Client: Which surface of the target does my nanobody cover? The target is a DUF3006 domain-containing protein from Paenibacillus oralis.

Target sequence: MGVFKKVKKGIVDRFENEFVVIEFEGSHTKDIPRVMVSPEVAHGDVVELHDGIWQPNRVETEKRRQKIKELEDELFED

Starting nanobody: QVQLQESGGGLVQAGGSLRLSCAASGSISSDWLMTWYRQAPGKQREWVATMNVAGNIGYASSVEGRFTLSRDNAKNTVYLQMNSLKPEDTAVYYCNLDLVDGDYWGQGTQVTVSS

Modelled complex:
Amino acid sequence: MGVFKKVKKGIVDRFENEFVVIEFEGSHTKDIPRVMVSPEVAHGDVVELHDGIWQPNRVETEKRRQKIKELEDELFED
Amino acid sequence: QVQLQESGGGLVQAGGSLRLSCAASGSISSDWLMTWYRQAPGKQREWVATMNVAGNIGYASSVEGRFTLSRDNAKNTVYLQMNSLKPEDTAVYYCNLDLVDGDYWGQGTQVTVSS
Repeated sequence: MGVFKKVKKGIVDRFENEFVVIEFEGSHTKDIPRVMVSPEVAHGDVVELHDGIWQPNRVETEKRRQKIKELEDELFED
Repeated sequence: QVQLQESGGGLVQAGGSLRLSCAASGSISSDWLMTWYRQAPGKQREWVATMNVAGNIGYASSVEGRFTLSRDNAKNTVYLQMNSLKPEDTAVYYCNLDLVDGDYWGQGTQVTVSS
């Protein structure tokens, strides 16, 4: 029997000198110090809090990027 | 559910010190971030300092060298030691706890630094 572990998720909005701005549910944001964010993350990444560090979820990031590309392609068909 | 309580605010002269506490009660998951924010009247809320479950700490440049975070795991409490206080440190200080199941805030504690 498996148990799904919930993790806190967000989207990387932008980078500032001292912090990363992460967007959460309901479009509210928080300034997260860079030391608490994996150096691998990039703008638009889906990130998850693991062991006190925001780490990228590459699978969810790629799914989100593909969905955005599909929406953009629909616009260009016109 | 988690409840947060700040304490330790007050009136202090410039150059003085205060120690703020943020005590958490209730169930806390193994992954967390504890953050102090502050907000002066008419200004946007400002990040001050953050500690994670592993003990890593980040400070805003405006307070680094003057403010120190520490924790007492036995009491589920994080402390903000504020030294060399300046009038521009005057604000309501809020503690925030990020958990997997929610985002928790204290009620805030007033810090007033007189010149």

Consultant: It covers a hydrophobic patch formed by the target's P33, M36, L49 and W54, along with the lysines K6, K8 and K30, the acidic E18 and the turn at D51 and G52. Numbering is sequential along each chain, with no antibody scheme. All structures and binding effects here come from computation, not measurement. Each mutant is compared with the parent, the best design so far.

Client: What does V100P do in the nanobody's CDR3?

Consultant: V100 rests against target K6 and V7. Proline here is predicted to be very helpful, and this mutant becomes the parent. P100 trades that packing for a backbone-to-backbone hydrogen bond with target K8. Binder D103 gains a salt bridge to K8, and binder D98 shifts its packing from the lysines to target W54. Proline may hold the loop in a shape that suits this edge.

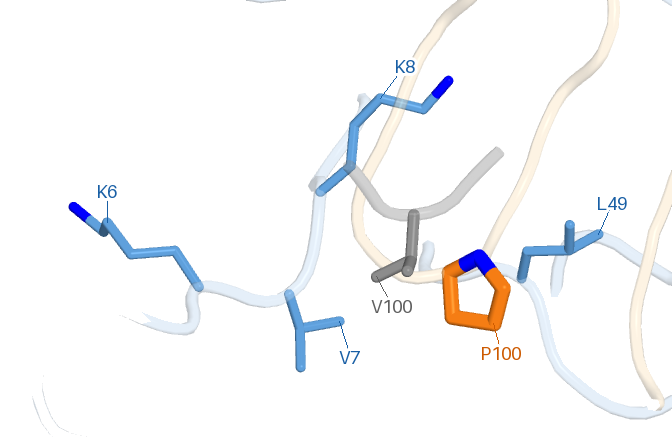
V100P beside target K6, V7, K8 and L49, with the old side chain gray, the new one orange and target residues blue. Here and below, any dashes link polar atoms that lie close in one sampled model; a bond that most other predictions lack is treated as absent in the text.

Client: How about T50F with N96D?

Consultant: In the parent, T50 of CDR2 touches target P33 and M36, while N96 of CDR3 hydrogen-bonds to target K30. The pair is predicted to be harmful, so the parent stays. F50 additionally reaches target V35 and D96 forms a salt bridge with K30, though binder L33 loses target L49. These contacts do not clearly explain the decline.

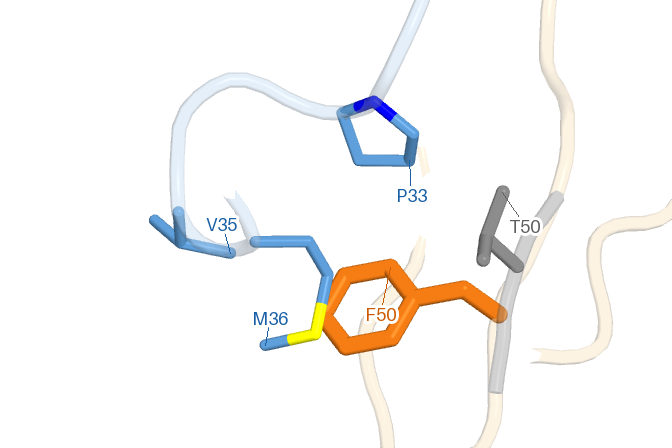
T50F with target P33, V35 and M36.

Client: And T50F with G102D?

Consultant: T50 again starts on target P33 and M36, and G102 in CDR3 makes a backbone hydrogen bond to target K8. This combination is predicted to be helpful, and both mutations carry forward. F50 covers target P33, V35 and M36, while D102 forms a salt bridge with K8 as binder D98 gives up its own. Binder T35 and W47 gain packing on target P33 and F19, respectively. A ring on a hydrophobic patch and an acid beside a lysine both make sense, but neither is tested alone.

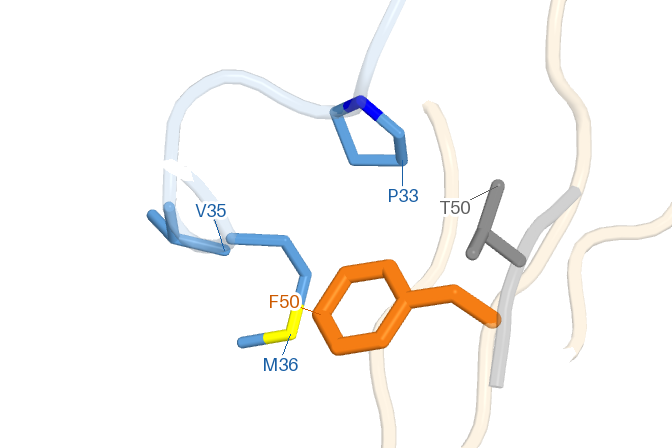
T50F against target P33, V35 and M36.

Client: What if that position becomes tyrosine, F50Y?

Consultant: F50 lies across target P33, V35 and M36. The swap is predicted to be harmless, with no real gain, so phenylalanine stays. Y50 touches the same residues, suggesting that the ring does the work and the hydroxyl adds little.

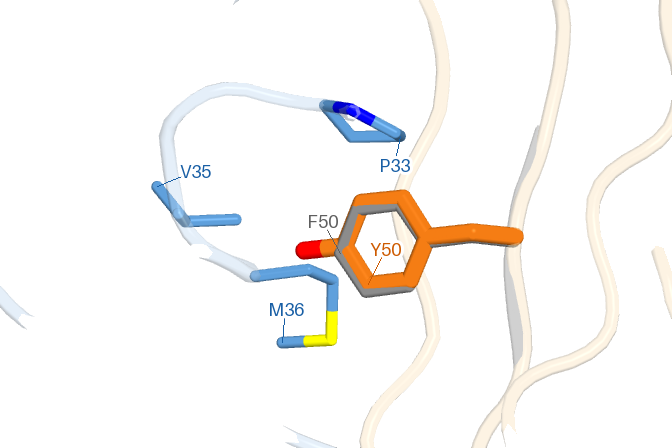
F50Y with target P33, V35 and M36.

Client: What happens with L33P in CDR1?

Consultant: Binder L33 sits against target M36. Proline is predicted to be very harmful. No reliable binding arrangement emerges, so there are no new contacts to read. It may both remove useful packing and distort the backbone at the end of CDR1.

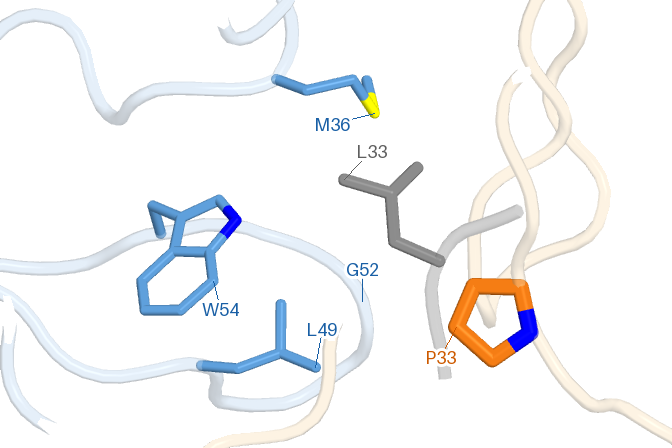
L33P overlaid on the parent's pose, with target M36, L49, G52 and W54.

Client: Take N96L together with D101P.

Consultant: N96 lies against target K30 and hydrogen-bonds to it, while D101, also in CDR3, only grazes target K6 and K8. Together they are predicted to be very harmful, leaving the nanobody's placement uncertain. Leucine cannot make that side-chain hydrogen bond, and a proline straight after P100 may strain the loop. Either could be responsible.

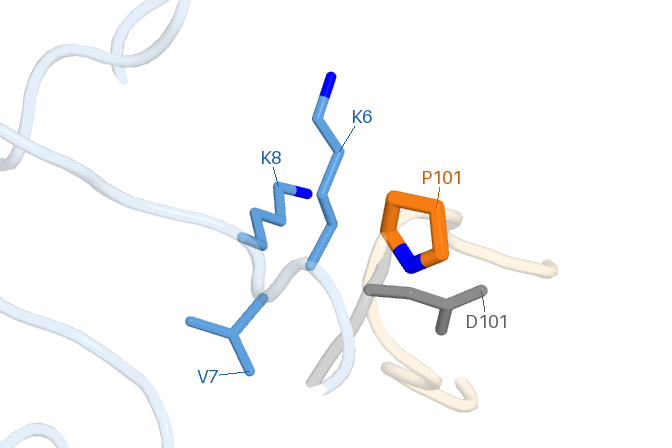
D101P near target K6, V7 and K8.

Client: What about D101M alone?

Consultant: The aspartate has just that faint contact with target K6 and K8. Methionine is predicted to be harmless, leaving things about level, and is not kept. M101 settles along target K5, K6 and V7, but binder D102 loses its salt bridge to K8. The gain and loss may cancel.

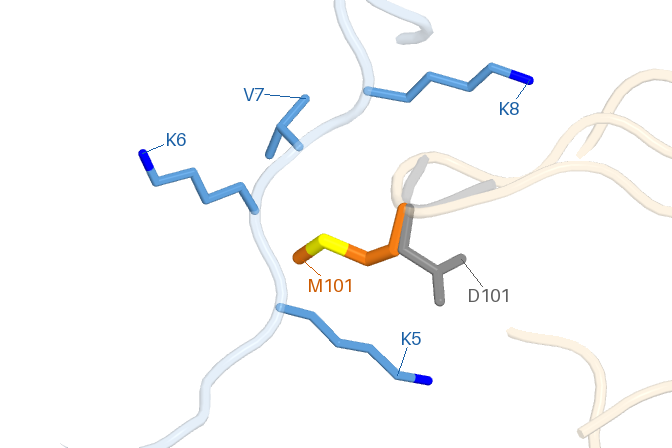
D101M alongside target K5, K6, V7 and K8.

Client: Suppose F50L is paired with D101E.

Consultant: F50 spans target P33, V35 and M36, and D101 hardly reaches the target. The pairing is predicted to be severely harmful, and the complex has no trustworthy model. Since position 101 tolerates methionine, I suspect the loss of the ring, though glutamate's role cannot be separated.

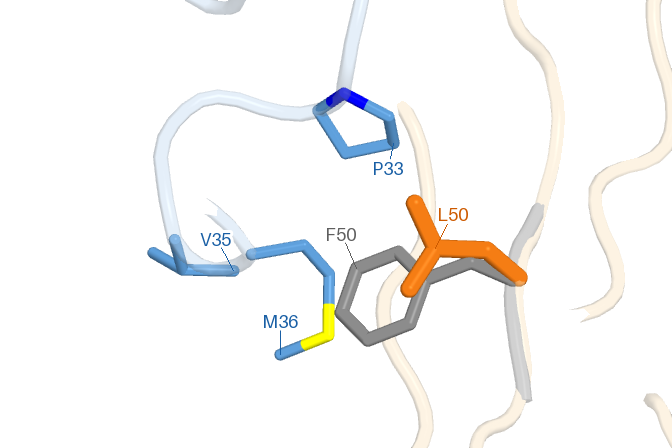
F50L overlaid on the parent's pose, with target P33, V35 and M36.

Client: How do D31N and V53K fare?

Consultant: Binder D31, in CDR1, touches target H50 and D51 and hydrogen-bonds to the backbone of D51 and G52, despite the nearby like charge. V53, in CDR2, leans on target D51. This mutant is predicted to be very harmful. N31 keeps only its packing on D51, and K53 finds no lasting partner. Losing the backbone bonds may outweigh any relief of charge repulsion, although the valine's loss could matter too.

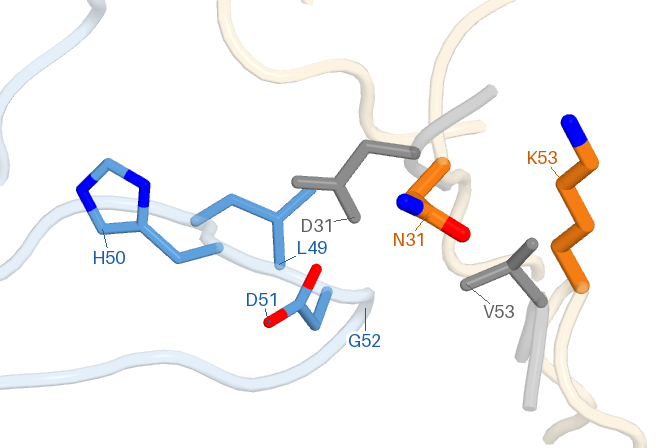
D31N and V53K around target L49, H50, D51 and G52.

Client: And N52K in CDR2?

Consultant: Binder N52 contacts target M36 and G52 and hydrogen-bonds to the G52 backbone. Lysine is predicted to be strongly harmful. It touches the same residues but loses the hydrogen bond, and binder D31, T35 and V53 each lose some packing. A short amide probably fits this turn in a way a long, charged chain cannot.

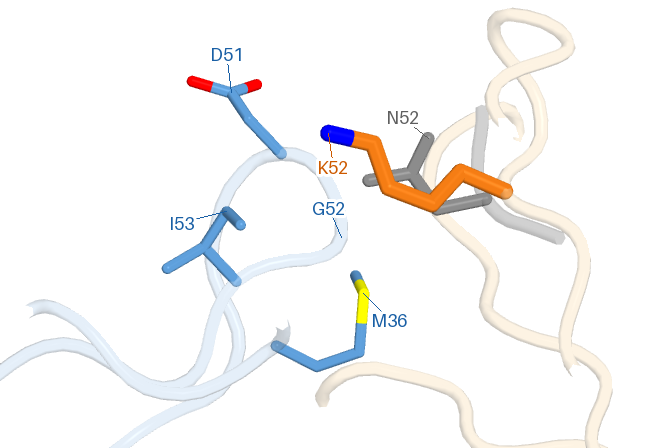
N52K with target M36, D51, G52 and I53.

Client: Does W32Y in CDR1 change anything?

Consultant: W32 only brushes target L49 and G52. Tyrosine is predicted to be harmless, with essentially no change, and the parent stays. Y32 is just as peripheral, which probably explains why either ring serves.

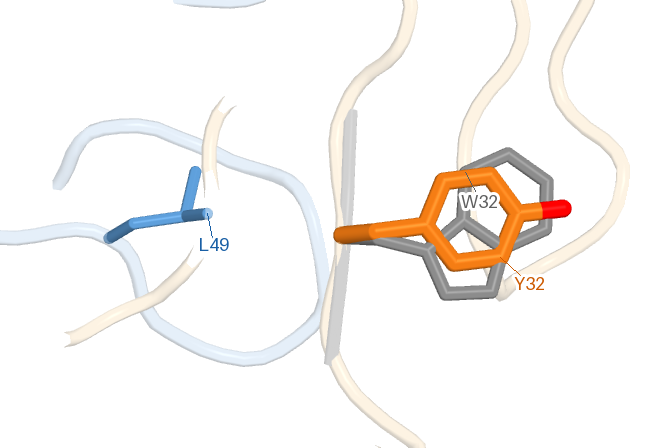
W32Y near target L49.

Client: What about L99W in CDR3?

Consultant: L99 makes slight contact with target L49. Tryptophan here is predicted to be very harmful. W99 merely skims target K8 and L49, while binder Y37 loses target K30 and the K8 salt bridge of binder D102 gives way to one from D98. The bulk may disturb the loop without adding useful packing.

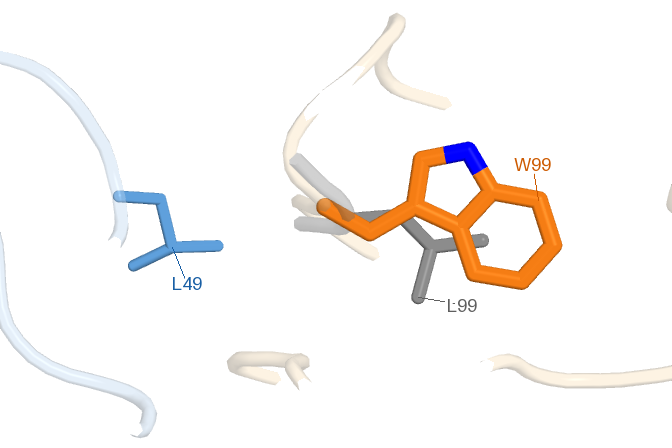
L99W near target L49.

Client: Consider D98I with P100W.

Consultant: Binder D98 forms a salt bridge with target K30 and rests on W54, while P100 has its backbone bond to target K8. Replacing both is predicted to be very harmful, and no dependable pose results. Isoleucine removes a charge partner and tryptophan removes proline's constraint, but this mutant cannot apportion the blame.

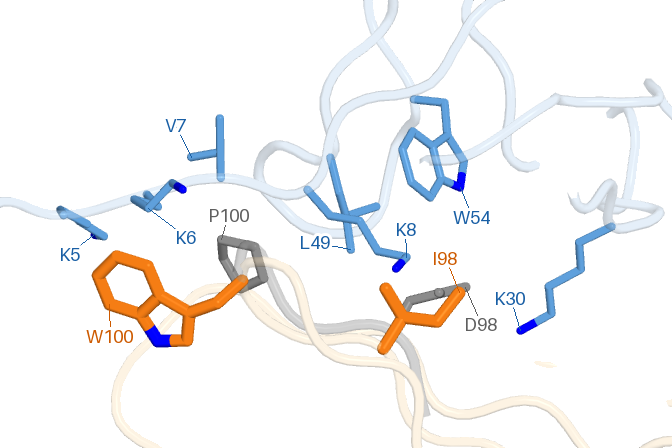
D98I and P100W with target K5, K6, V7, K8, K30, L49 and W54.

Client: And P100W by itself?

Consultant: Only the proline bonded to target K8's backbone changes. Even alone, the mutation is predicted to be very harmful, again with no settled placement. It could therefore account for the previous result, leaving D98I's effect unknown. With proline ahead of both valine and tryptophan, loop shape seems to matter more here than hydrophobic bulk.

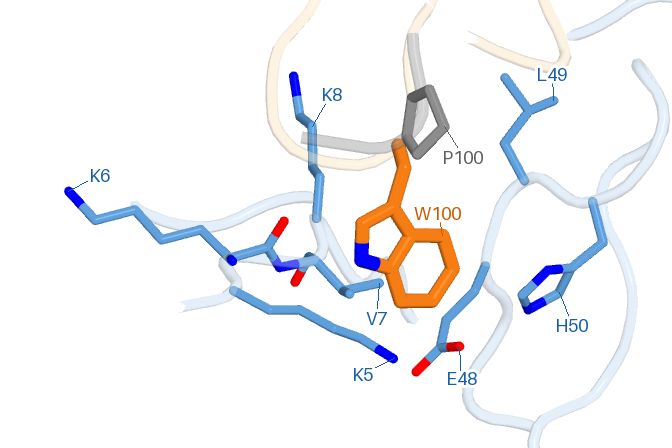
P100W overlaid on the parent's pose, with target K5, K6, V7, K8, E48, L49 and H50.

Client: What comes of N96G with L99W?

Consultant: N96 hydrogen-bonds to target K30, and L99 lightly touches target L49. The two are predicted to be highly harmful, with no credible docking. L99W already does badly alone, so glycine's share is unclear, though it removes the side chain that meets K30.

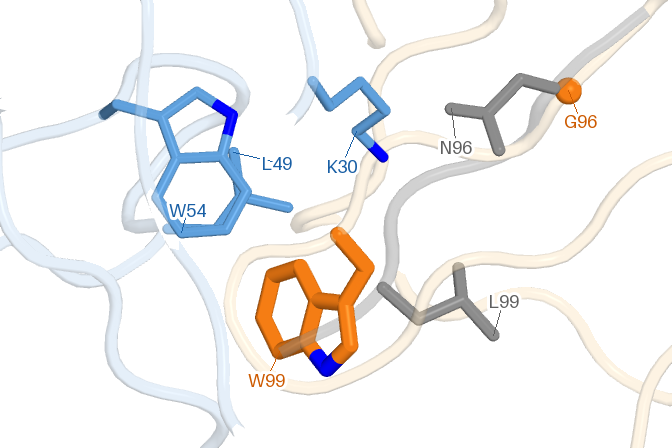
L99W and N96G overlaid on the parent's pose, with target K30, L49 and W54.

Client: How about T35V with F50L?

Consultant: T35 of CDR1 touches target P33, and F50 covers P33, V35 and M36. This mutant is predicted to be very harmful, and its binding mode is unresolved. Both mutants containing F50L fare badly, which suggests leucine cannot replace a flat ring, but neither isolates it.

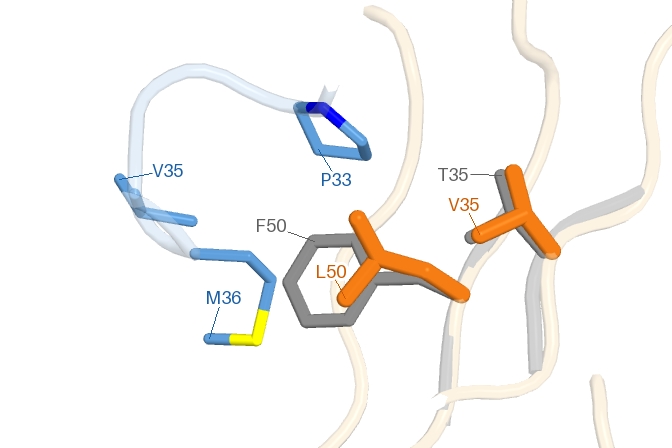
F50L and T35V overlaid on the parent's pose, with target P33, V35 and M36.

Client: What does D98E do?

Consultant: D98 pairs with target K30 and lies on W54. Lengthening it is predicted to be harmful, though less drastically. E98 keeps those contacts and also bridges to target K8, while binder D102 loses its bridge there. The longer acid may compete for the lysine and upset the existing arrangement.

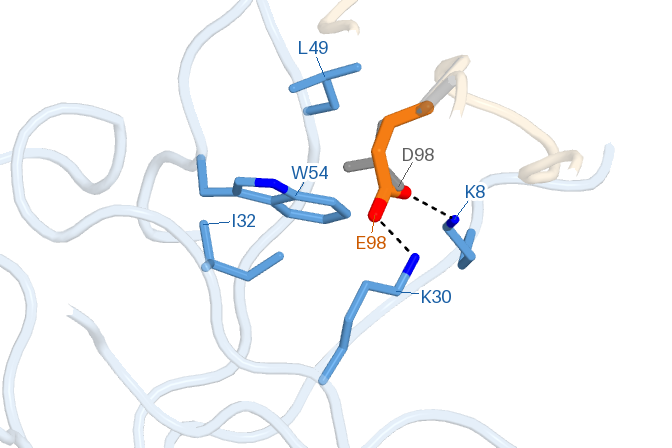
D98E among target K8, K30, I32, L49 and W54.

Client: Which design comes out best, and what does this target want?

Consultant: The best carries V100P, T50F and G102D, and is predicted to bind far better than the start.

Final nanobody: QVQLQESGGGLVQAGGSLRLSCAASGSISSDWLMTWYRQAPGKQREWVAFMNVAGNIGYASSVEGRFTLSRDNAKNTVYLQMNSLKPEDTAVYYCNLDLPDDDYWGQGTQVTVSS

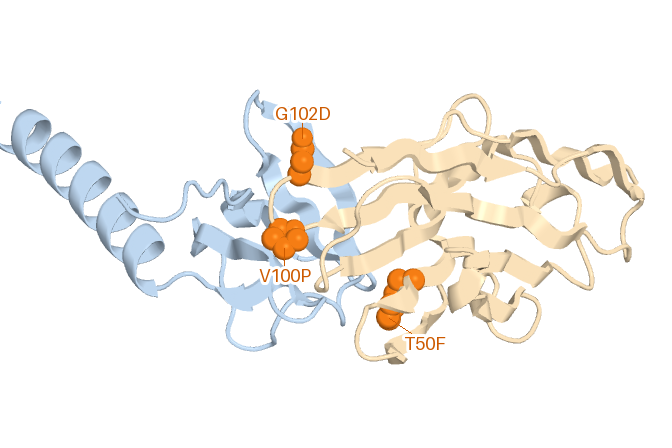
The whole final complex, target pale blue and binder pale orange, with side chains that differ from the start as orange spheres.

Consultant: The predictions favor an aromatic ring, phenylalanine or tyrosine, at binder position 50 over target P33, V35 and M36, supported by binder L33, T35 and W47. They favor short polar side chains, binder D31 and N52, bonding to the backbone of the target's D51 and G52 turn. In CDR3 they favor proline at 100, with N96 and aspartates at 98, 102 and 103 meeting target K8 and K30. Binder positions 32 and 101 allow some variation.

They argue against proline at binder position 33, lysine at 52, tryptophan at 99 or 100, glutamate at 98 and, less certainly, leucine at 50. An extra salt bridge is no guarantee of improvement: this surface appears to reward side chains whose length and shape preserve the neighboring contacts.